Mutational analysis of a minibinder against a Planctomycetota cytoskeletal protein

A phenylalanine set among polar side chains is the most distinctive residue of this site on a polymer-forming cytoskeletal protein from Planctomycetota. It shares a β-strand surface with a second phenylalanine, bordered by acidic loops. All structures and binding outcomes here are computed, and none has been measured.

Target sequence, possibly a single domain: MRLNLGTAVGFSLTLMAAVPMVHADDYVCNGYCELGPDDEVDNLIVEEGATAVLNGTRVDANIFVRDGATLEATNIYVGGNIQSDGAASVSVSGSEINGDFQVDNDGAILLKRTFVGGSVQLFENNTGGGDIRVVKNTVEGNVQISSNQARRILVKRNVIDGNLQGESNTPDPKCKGNDVQGDTDGQFEGC

Starting binder, 64 residues: DLVSFEEIRRLYRALKSENRGASERRRIALDQLYFGAQDLYFEYGPSGFSRRALDAFQDFAADR

Backbone model:
Amino acid sequence: MRLNLGTAVGFSLTLMAAVPMVHADDYVCNGYCELGPDDEVDNLIVEEGATAVLNGTRVDANIFVRDGATLEATNIYVGGNIQSDGAASVSVSGSEINGDFQVDNDGAILLKRTFVGGSVQLFENNTGGGDIRVVKNTVEGNVQISSNQARRILVKRNVIDGNLQGESNTPDPKCKGNDVQGDTDGQFEGC
Amino acid sequence: DLVSFEEIRRLYRALKSENRGASERRRIALDQLYFGAQDLYFEYGPSGFSRRALDAFQDFAADR
């Protein structure tokens, strides 16, 4: 019988029908970890320099991506926020985030084909030649992109219930095909 | 007195460095202070944060 999937070793899932629902535990990714569709964790912490690869994973609370770390997530669910400062790379595709996507990285950012119940907030990223790409997402809050330095900043084909706004980005963002219910401001005016 | 978001970010990064060996609970608490401030960036503006925002980080630093 296995009730917790959050350690560094392999696992199998077993359910006990007579026991109250088991709450997921925090998972700390050191070095390298892969989590799949049978994995459910509370918070996921991607520690300094680690690489986390998630496919179909359920994160009930938040993902924290630490200095020099890499997150590569496809088809995941996040009950809370994704929060990253100083990470080497954050890539999220085909996913659902109920909270915010908040990133201040030292490397590339991809947010693609993802639902965000809160806001997308990209501040003070210096990607070191990487791209910032926000493409084909559905965002119920705002998309706020300010004070970033990247090779390219692409904001394309998003559906945004709130505002699309930001300033002080280098280069000027390239935006196309966005459906913005709120205002477009700053470098995003007319997007 | 007002402080800038950049001052908040510098203090956060200093404390993050100082607390690399701390418990996971303590490191998450620090992140919550910072990303909470970031969430308010457009409401307050880049230079419109209360000095009390810095006090929260100093209270964190004093609590062991």

Binder helix 1 presents basic residues to target Asp67, Asp85 and Asp104, while helix 2 crosses the strands from target Phe64 to Phe123. Each trial mutates the running best, initially the starting binder, and is compared with it. Only improvements are carried forward.

In trial 1, Tyr12Phe/Arg20Met is predicted to be deleterious. Tyr12 in helix 1 rests against target Asp85, and Arg20 in the following loop pairs with target Asp67. The mutations remove a hydroxyl and a positive charge beside acidic residues, but the variant cannot be placed reliably, and neither is singled out.

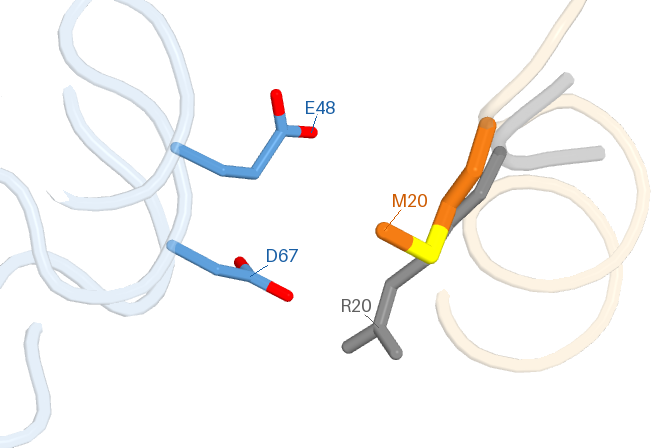
Arg20Met near target Glu48 and Asp67, with the old side chain gray, the new one orange and target residues blue. Dashes in these pictures mark polar contacts in a single prediction; the discussion ignores those that don't recur across predictions.

Trial 2, Glu24Gln, gives a poorer predicted binder. Glu24 in helix 2 touches target Ile45 and forms a salt bridge with target Arg66, despite the like charge of target Glu47 nearby. The variant's position is uncertain, but losing the bridge may cost more than relieving the repulsion gains.

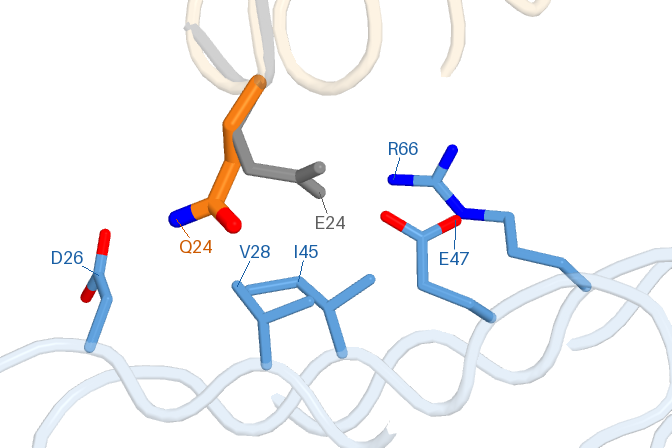
Glu24Gln, overlaid on the earlier pose, near target Ile45, Glu47 and Arg66.

Arg9Leu/Arg27Glu, in trial 3, is predicted to be strongly deleterious, leaving no dependable binding mode. Arg9 in helix 1 pairs with target Asp85 and Asp104, and Arg27 in helix 2 with target Glu47 and Glu48. Leucine cannot form such salt bridges, and glutamate would probably be repelled.

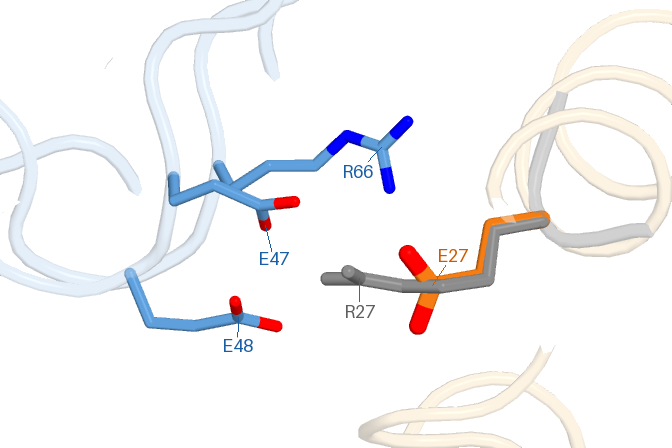
Arg27Glu, overlaid on the earlier pose, near target Glu47, Glu48 and Arg66.

Trial 4 introduces Lys16Pro/Phe42Ser, a much poorer predicted binder whose placement is unresolved. Lys16 bridges target Asp67 and Asp85, while Phe42 in helix 2 lies against target Phe123, Gln144, Gln165 and Gly166. Proline removes the charge and may distort helix 1, and serine gives up a broad nonpolar surface.

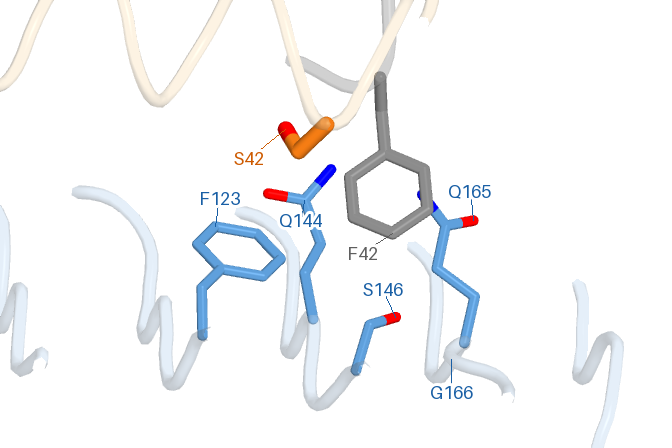
Phe42Ser near target Phe123, Gln144 and Gln165.

In trial 5, Tyr41Trp is predicted to be beneficial and becomes the running best. Both rings contact target Phe123 from helix 2, so the larger indole may help by adjusting the local fit. Binder Phe5 now reaches Phe123, Arg9 pairs with target Glu124, and Phe42 trades target Gln165 for Gln121.

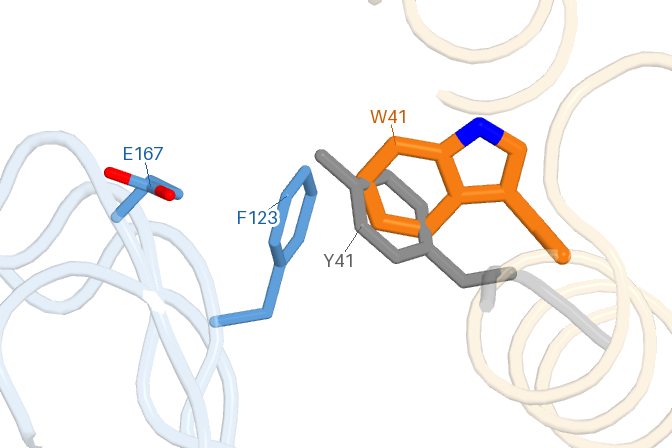
Tyr41Trp near target Phe123 and Glu167.

Trial 6 applies Glu24Gln to this new background, where it is predicted to be strongly deleterious. Glutamine hydrogen-bonds to target Glu47 and Arg66, but these neutral interactions apparently do not make up for the lost Arg66 salt bridge in this design.

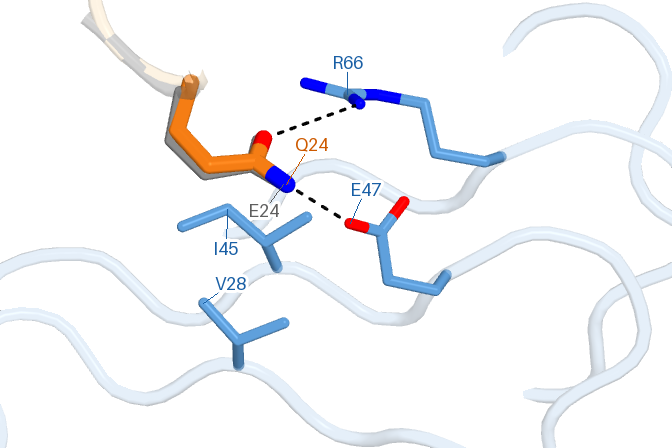
Glu24Gln near target Val28, Ile45, Glu47 and Arg66.

With Arg27Asn/Ile28Phe, trial 7 yields a far poorer predicted binder that cannot be docked with any certainty. Asparagine lacks the charge and reach that link Arg27 to target Glu47 and Glu48. Phenylalanine may also crowd the patch at target Ile45 and Phe64, where binder Ile28 sits.

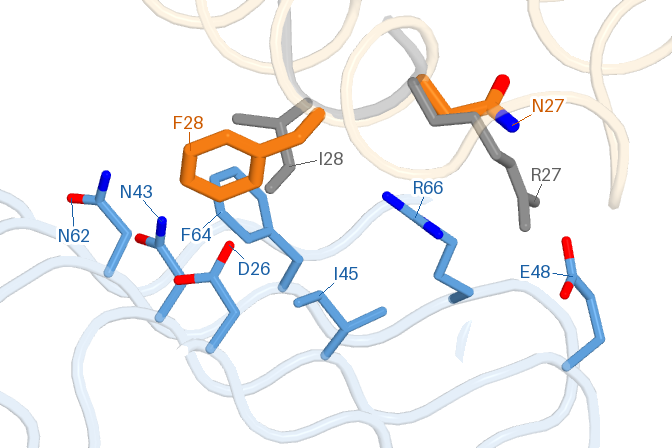
Arg27Asn/Ile28Phe, overlaid on the earlier pose, near target Ile45, Glu48, Phe64 and Arg66.

Trial 8 tests Glu24Gln/Asp39Arg, a better predicted binder that becomes the running best. Gln24 again hydrogen-bonds to target Glu47 and Arg66, and touches target Val28. In helix 2, Asp39 hydrogen-bonds to target Gln121 but sits near the like-charged target Asp100, with which Arg39 instead forms a salt bridge. Since Glu24Gln alone is unfavorable on the same background, the gain probably depends on Asp39Arg.

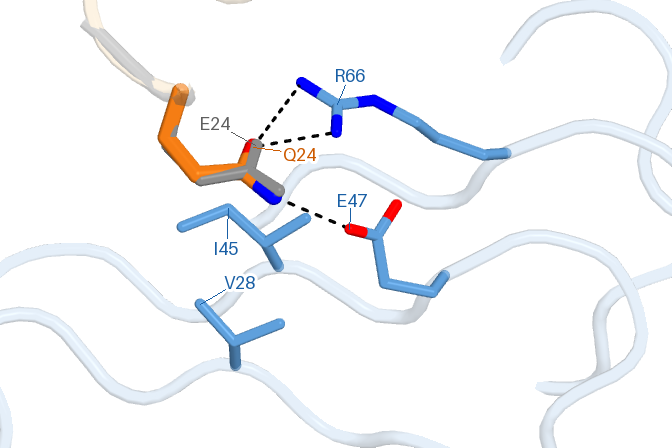
Glu24Gln near target Val28, Glu47 and Arg66.

Arg20Met alone, in trial 9, is predicted to be neutral. Arg20 now pairs with target Glu48, and methionine keeps the contact without the charge. This loop salt bridge appears dispensable here, though that does not establish which mutation matters in trial 1.

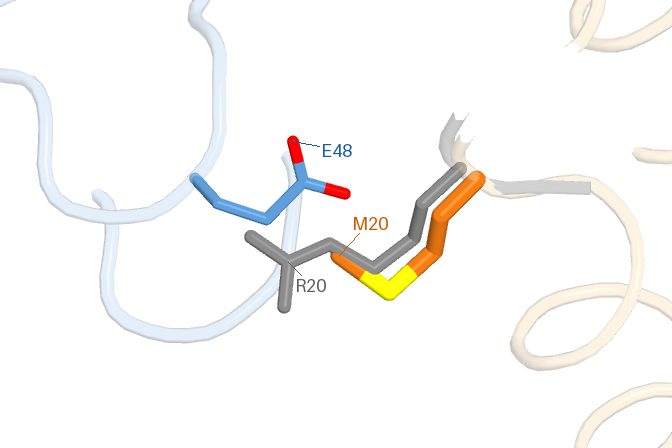
Arg20Met beside target Glu48.

In trial 10, Arg39Tyr/Phe42Leu leaves predicted binding about the same. Tyr39 rests against target Asp100 and Gln121 with no salt bridge, while Leu42 retains target Gln121 and Phe123 but loses Gln144 and Ser146. Binder Glu43 gains a hydrogen bond to target Gln144. Avoiding a negative charge at position 39 may therefore matter more than supplying a positive one.

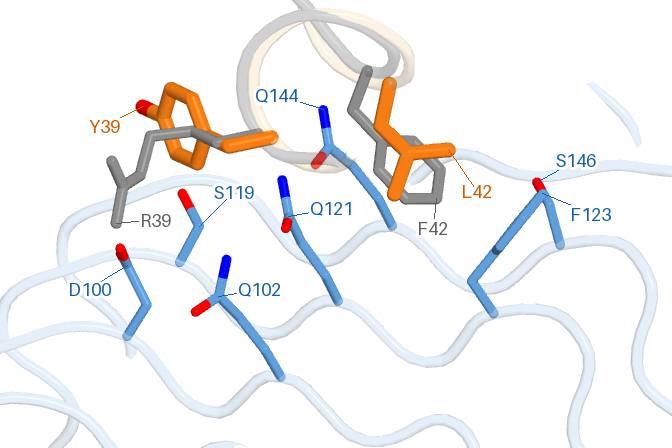
Arg39Tyr/Phe42Leu near target Asp100, Gln121, Phe123 and Gln144.

Trial 11, Glu6Tyr/Tyr34Val, is predicted to be strongly deleterious. Glu6 in helix 1 lies near the like-charged target Glu124, and Tyr34 in helix 2 hydrogen-bonds to target Asp104. Neither replacement holds a consistent contact, and binder Arg9 and Lys16 lose hydrogen bonds to the target backbone. Loss of the Tyr34 hydroxyl is a plausible cause, though it is not tested separately.

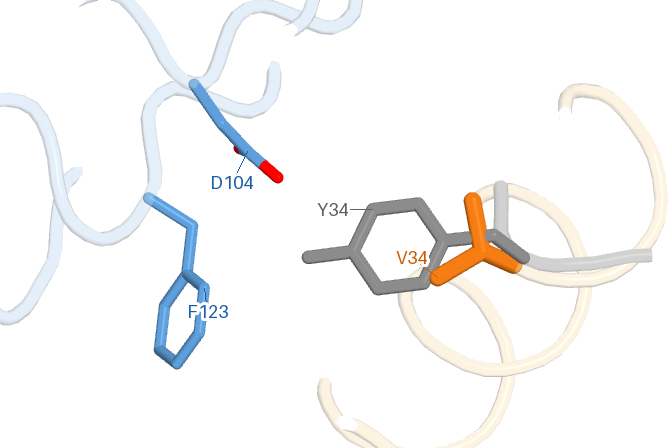
Tyr34Val near target Asp104 and Phe123.

Ile28Leu/Phe42Asp makes trial 12 a much poorer predicted binder, with no trustworthy model of the complex. Leucine alters the shape presented to target Ile45 and Phe64, and aspartate puts a charge where a ring meets target Phe123. The apparent tolerance of Leu42 suggests a need for nonpolar bulk there, although position 28 may also contribute.

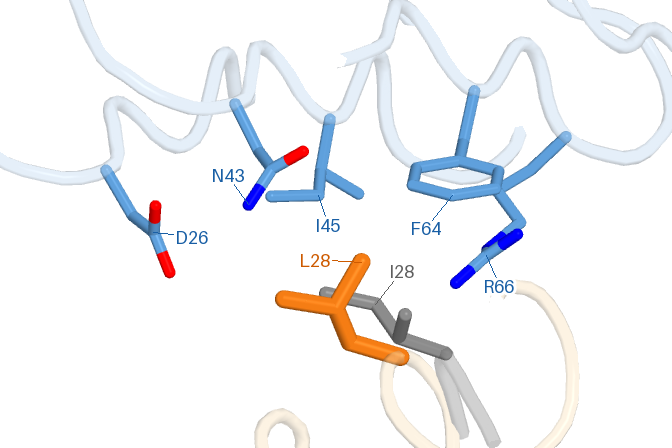
Ile28Leu near target Ile45 and Phe64.

In trial 13, Leu40Asp/Glu43Asn is predicted to be beneficial and is carried forward. Neither original helix 2 residue engages the target consistently, nor does Asp40. Asn43, however, hydrogen-bonds to target Asn142 and Gln144, and binder Glu6 comes against target Phe123. An amide both donates and accepts hydrogen bonds, which may suit these target amides.

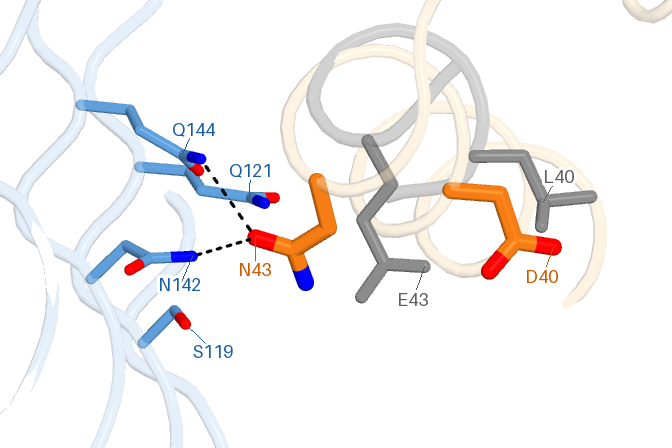
Leu40Asp/Glu43Asn near target Gln121, Asn142 and Gln144.

Trial 14 combines Gln32Met/Asp59Arg, with a neutral predicted effect. Methionine in helix 2 lies against target Phe64 as glutamine does, suggesting that either chain can cover the ring. Position 59, in helix 3, has no lasting contact with either charge.

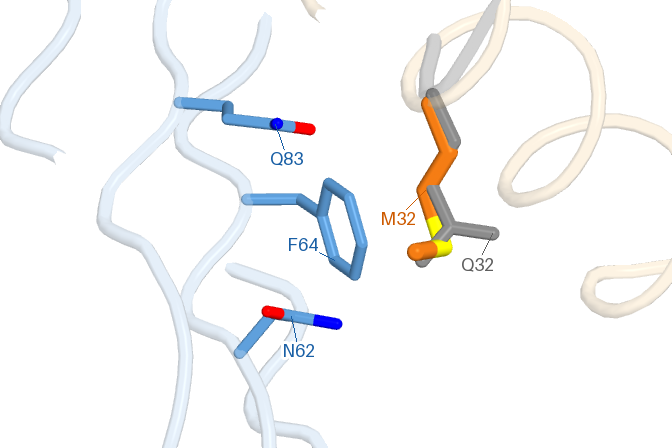
Gln32Met near target Asn62, Phe64 and Gln83.

Asn43Gly, in trial 15, is a poorer predicted binder. The hydrogen bonds to target Asn142 and Gln144 disappear, as does the one between the binder's Phe42 backbone and Gln144. This supports a role for Asn43 in the earlier gain, although glycine may also loosen the helix.

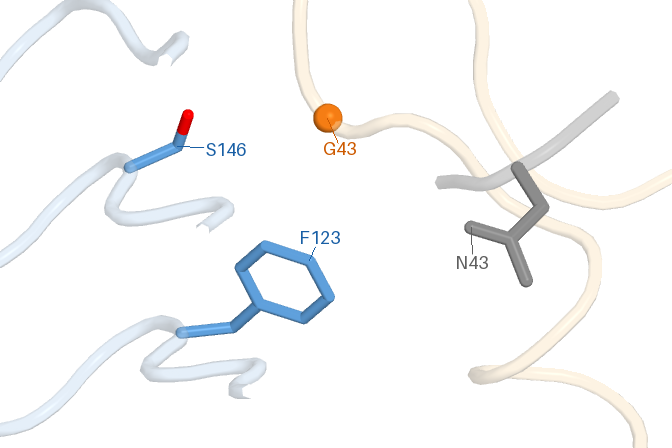
Asn43Gly, with the old binder overlaid on the new pose, near target Phe123 and Ser146.

For trial 16, Arg9Met/Arg20Tyr is predicted to be strongly deleterious. Met9 still touches target Phe123 and Glu124, but lacks arginine's salt bridges to Asp85 and Glu124 and its hydrogen bonds to the target backbone. Tyr20 touches target Glu48 but cannot pair with it or with target Asp67. Given the earlier tolerance of Met20, losing Arg9 is the likelier cause.

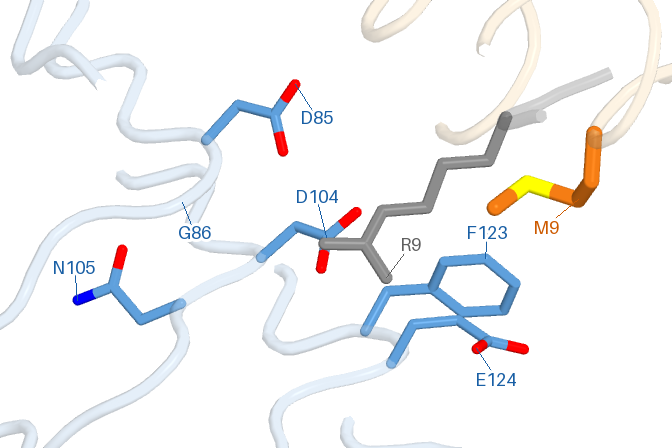
Arg9Met near target Asp85, Asp104, Phe123 and Glu124.

In trial 17, Asp31Glu is predicted to be neutral. Both acids reach from helix 2 to touch target Phe64 and pair with target Arg66, so the extra methylene appears to be accommodated.

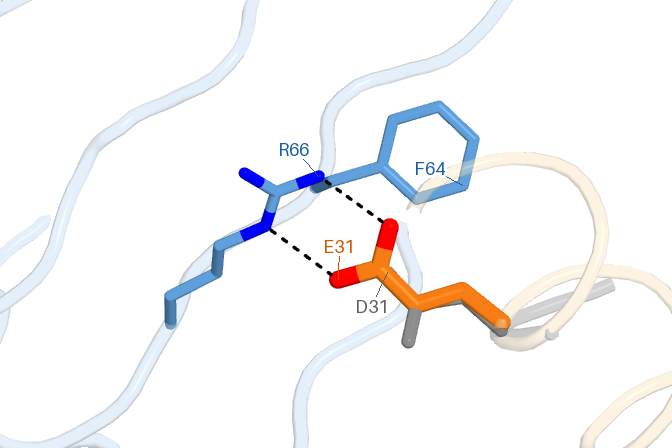
Asp31Glu near target Phe64 and Arg66.

Trial 18, Asp31Ser, gives a poorer predicted binder. Serine retains the contact with target Phe64 and hydrogen-bonds to target Gln83, but loses the salt bridge to target Arg66. Together with the glutamate result, this suggests that charge matters more than length here.

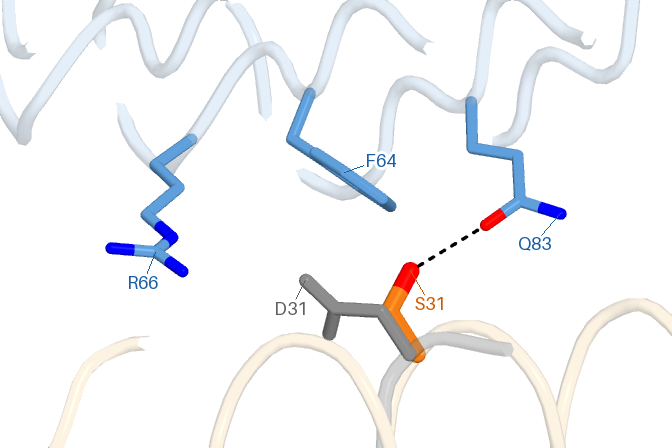
Asp31Ser near target Phe64, Arg66 and Gln83.

The best design overall comes from trial 13 and carries Glu24Gln/Asp39Arg/Leu40Asp/Tyr41Trp/Glu43Asn. It is a far better predicted binder than the start, with a confidently modelled interface.

Final binder: DLVSFEEIRRLYRALKSENRGASQRRRIALDQLYFGAQRDWFNYGPSGFSRRALDAFQDFAADR

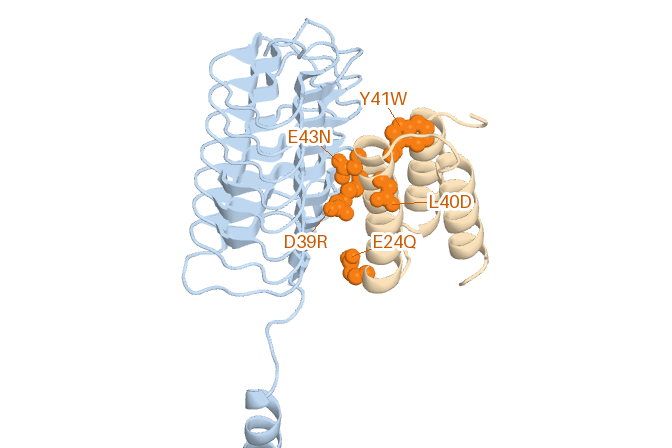
The final complex, with the target pale blue, the binder pale orange and side chains that differ from the start as orange spheres.

The predictions favor a binder that meets the target's acidic residues with Arg9, Lys16 and Arg27, and target Arg66 with an acid at position 31. Binder Tyr34 supplies a hydrogen bond to target Asp104, and Ile28 covers target Ile45 and Phe64. Of these, only position 31 is tested alone. Binder Arg13 and Phe35 also contact target Asp85 and its surroundings but are never varied.

Near target Phe123, the models favor phenylalanine or leucine at binder position 42 and tryptophan at 41, although Trp41 has no persistent target contact in the final complex. They also favor asparagine at 43, facing the target's amides, and arginine or tyrosine at 39, opposite target Asp100. Positions 20, 32 and 59 appear more permissive. Changes to avoid, on these predictions, are an acid at 27 or 39, proline at 16, a small polar residue at 42, glycine at 43, loss of charge at 9 or 31, and Glu24Gln on its own.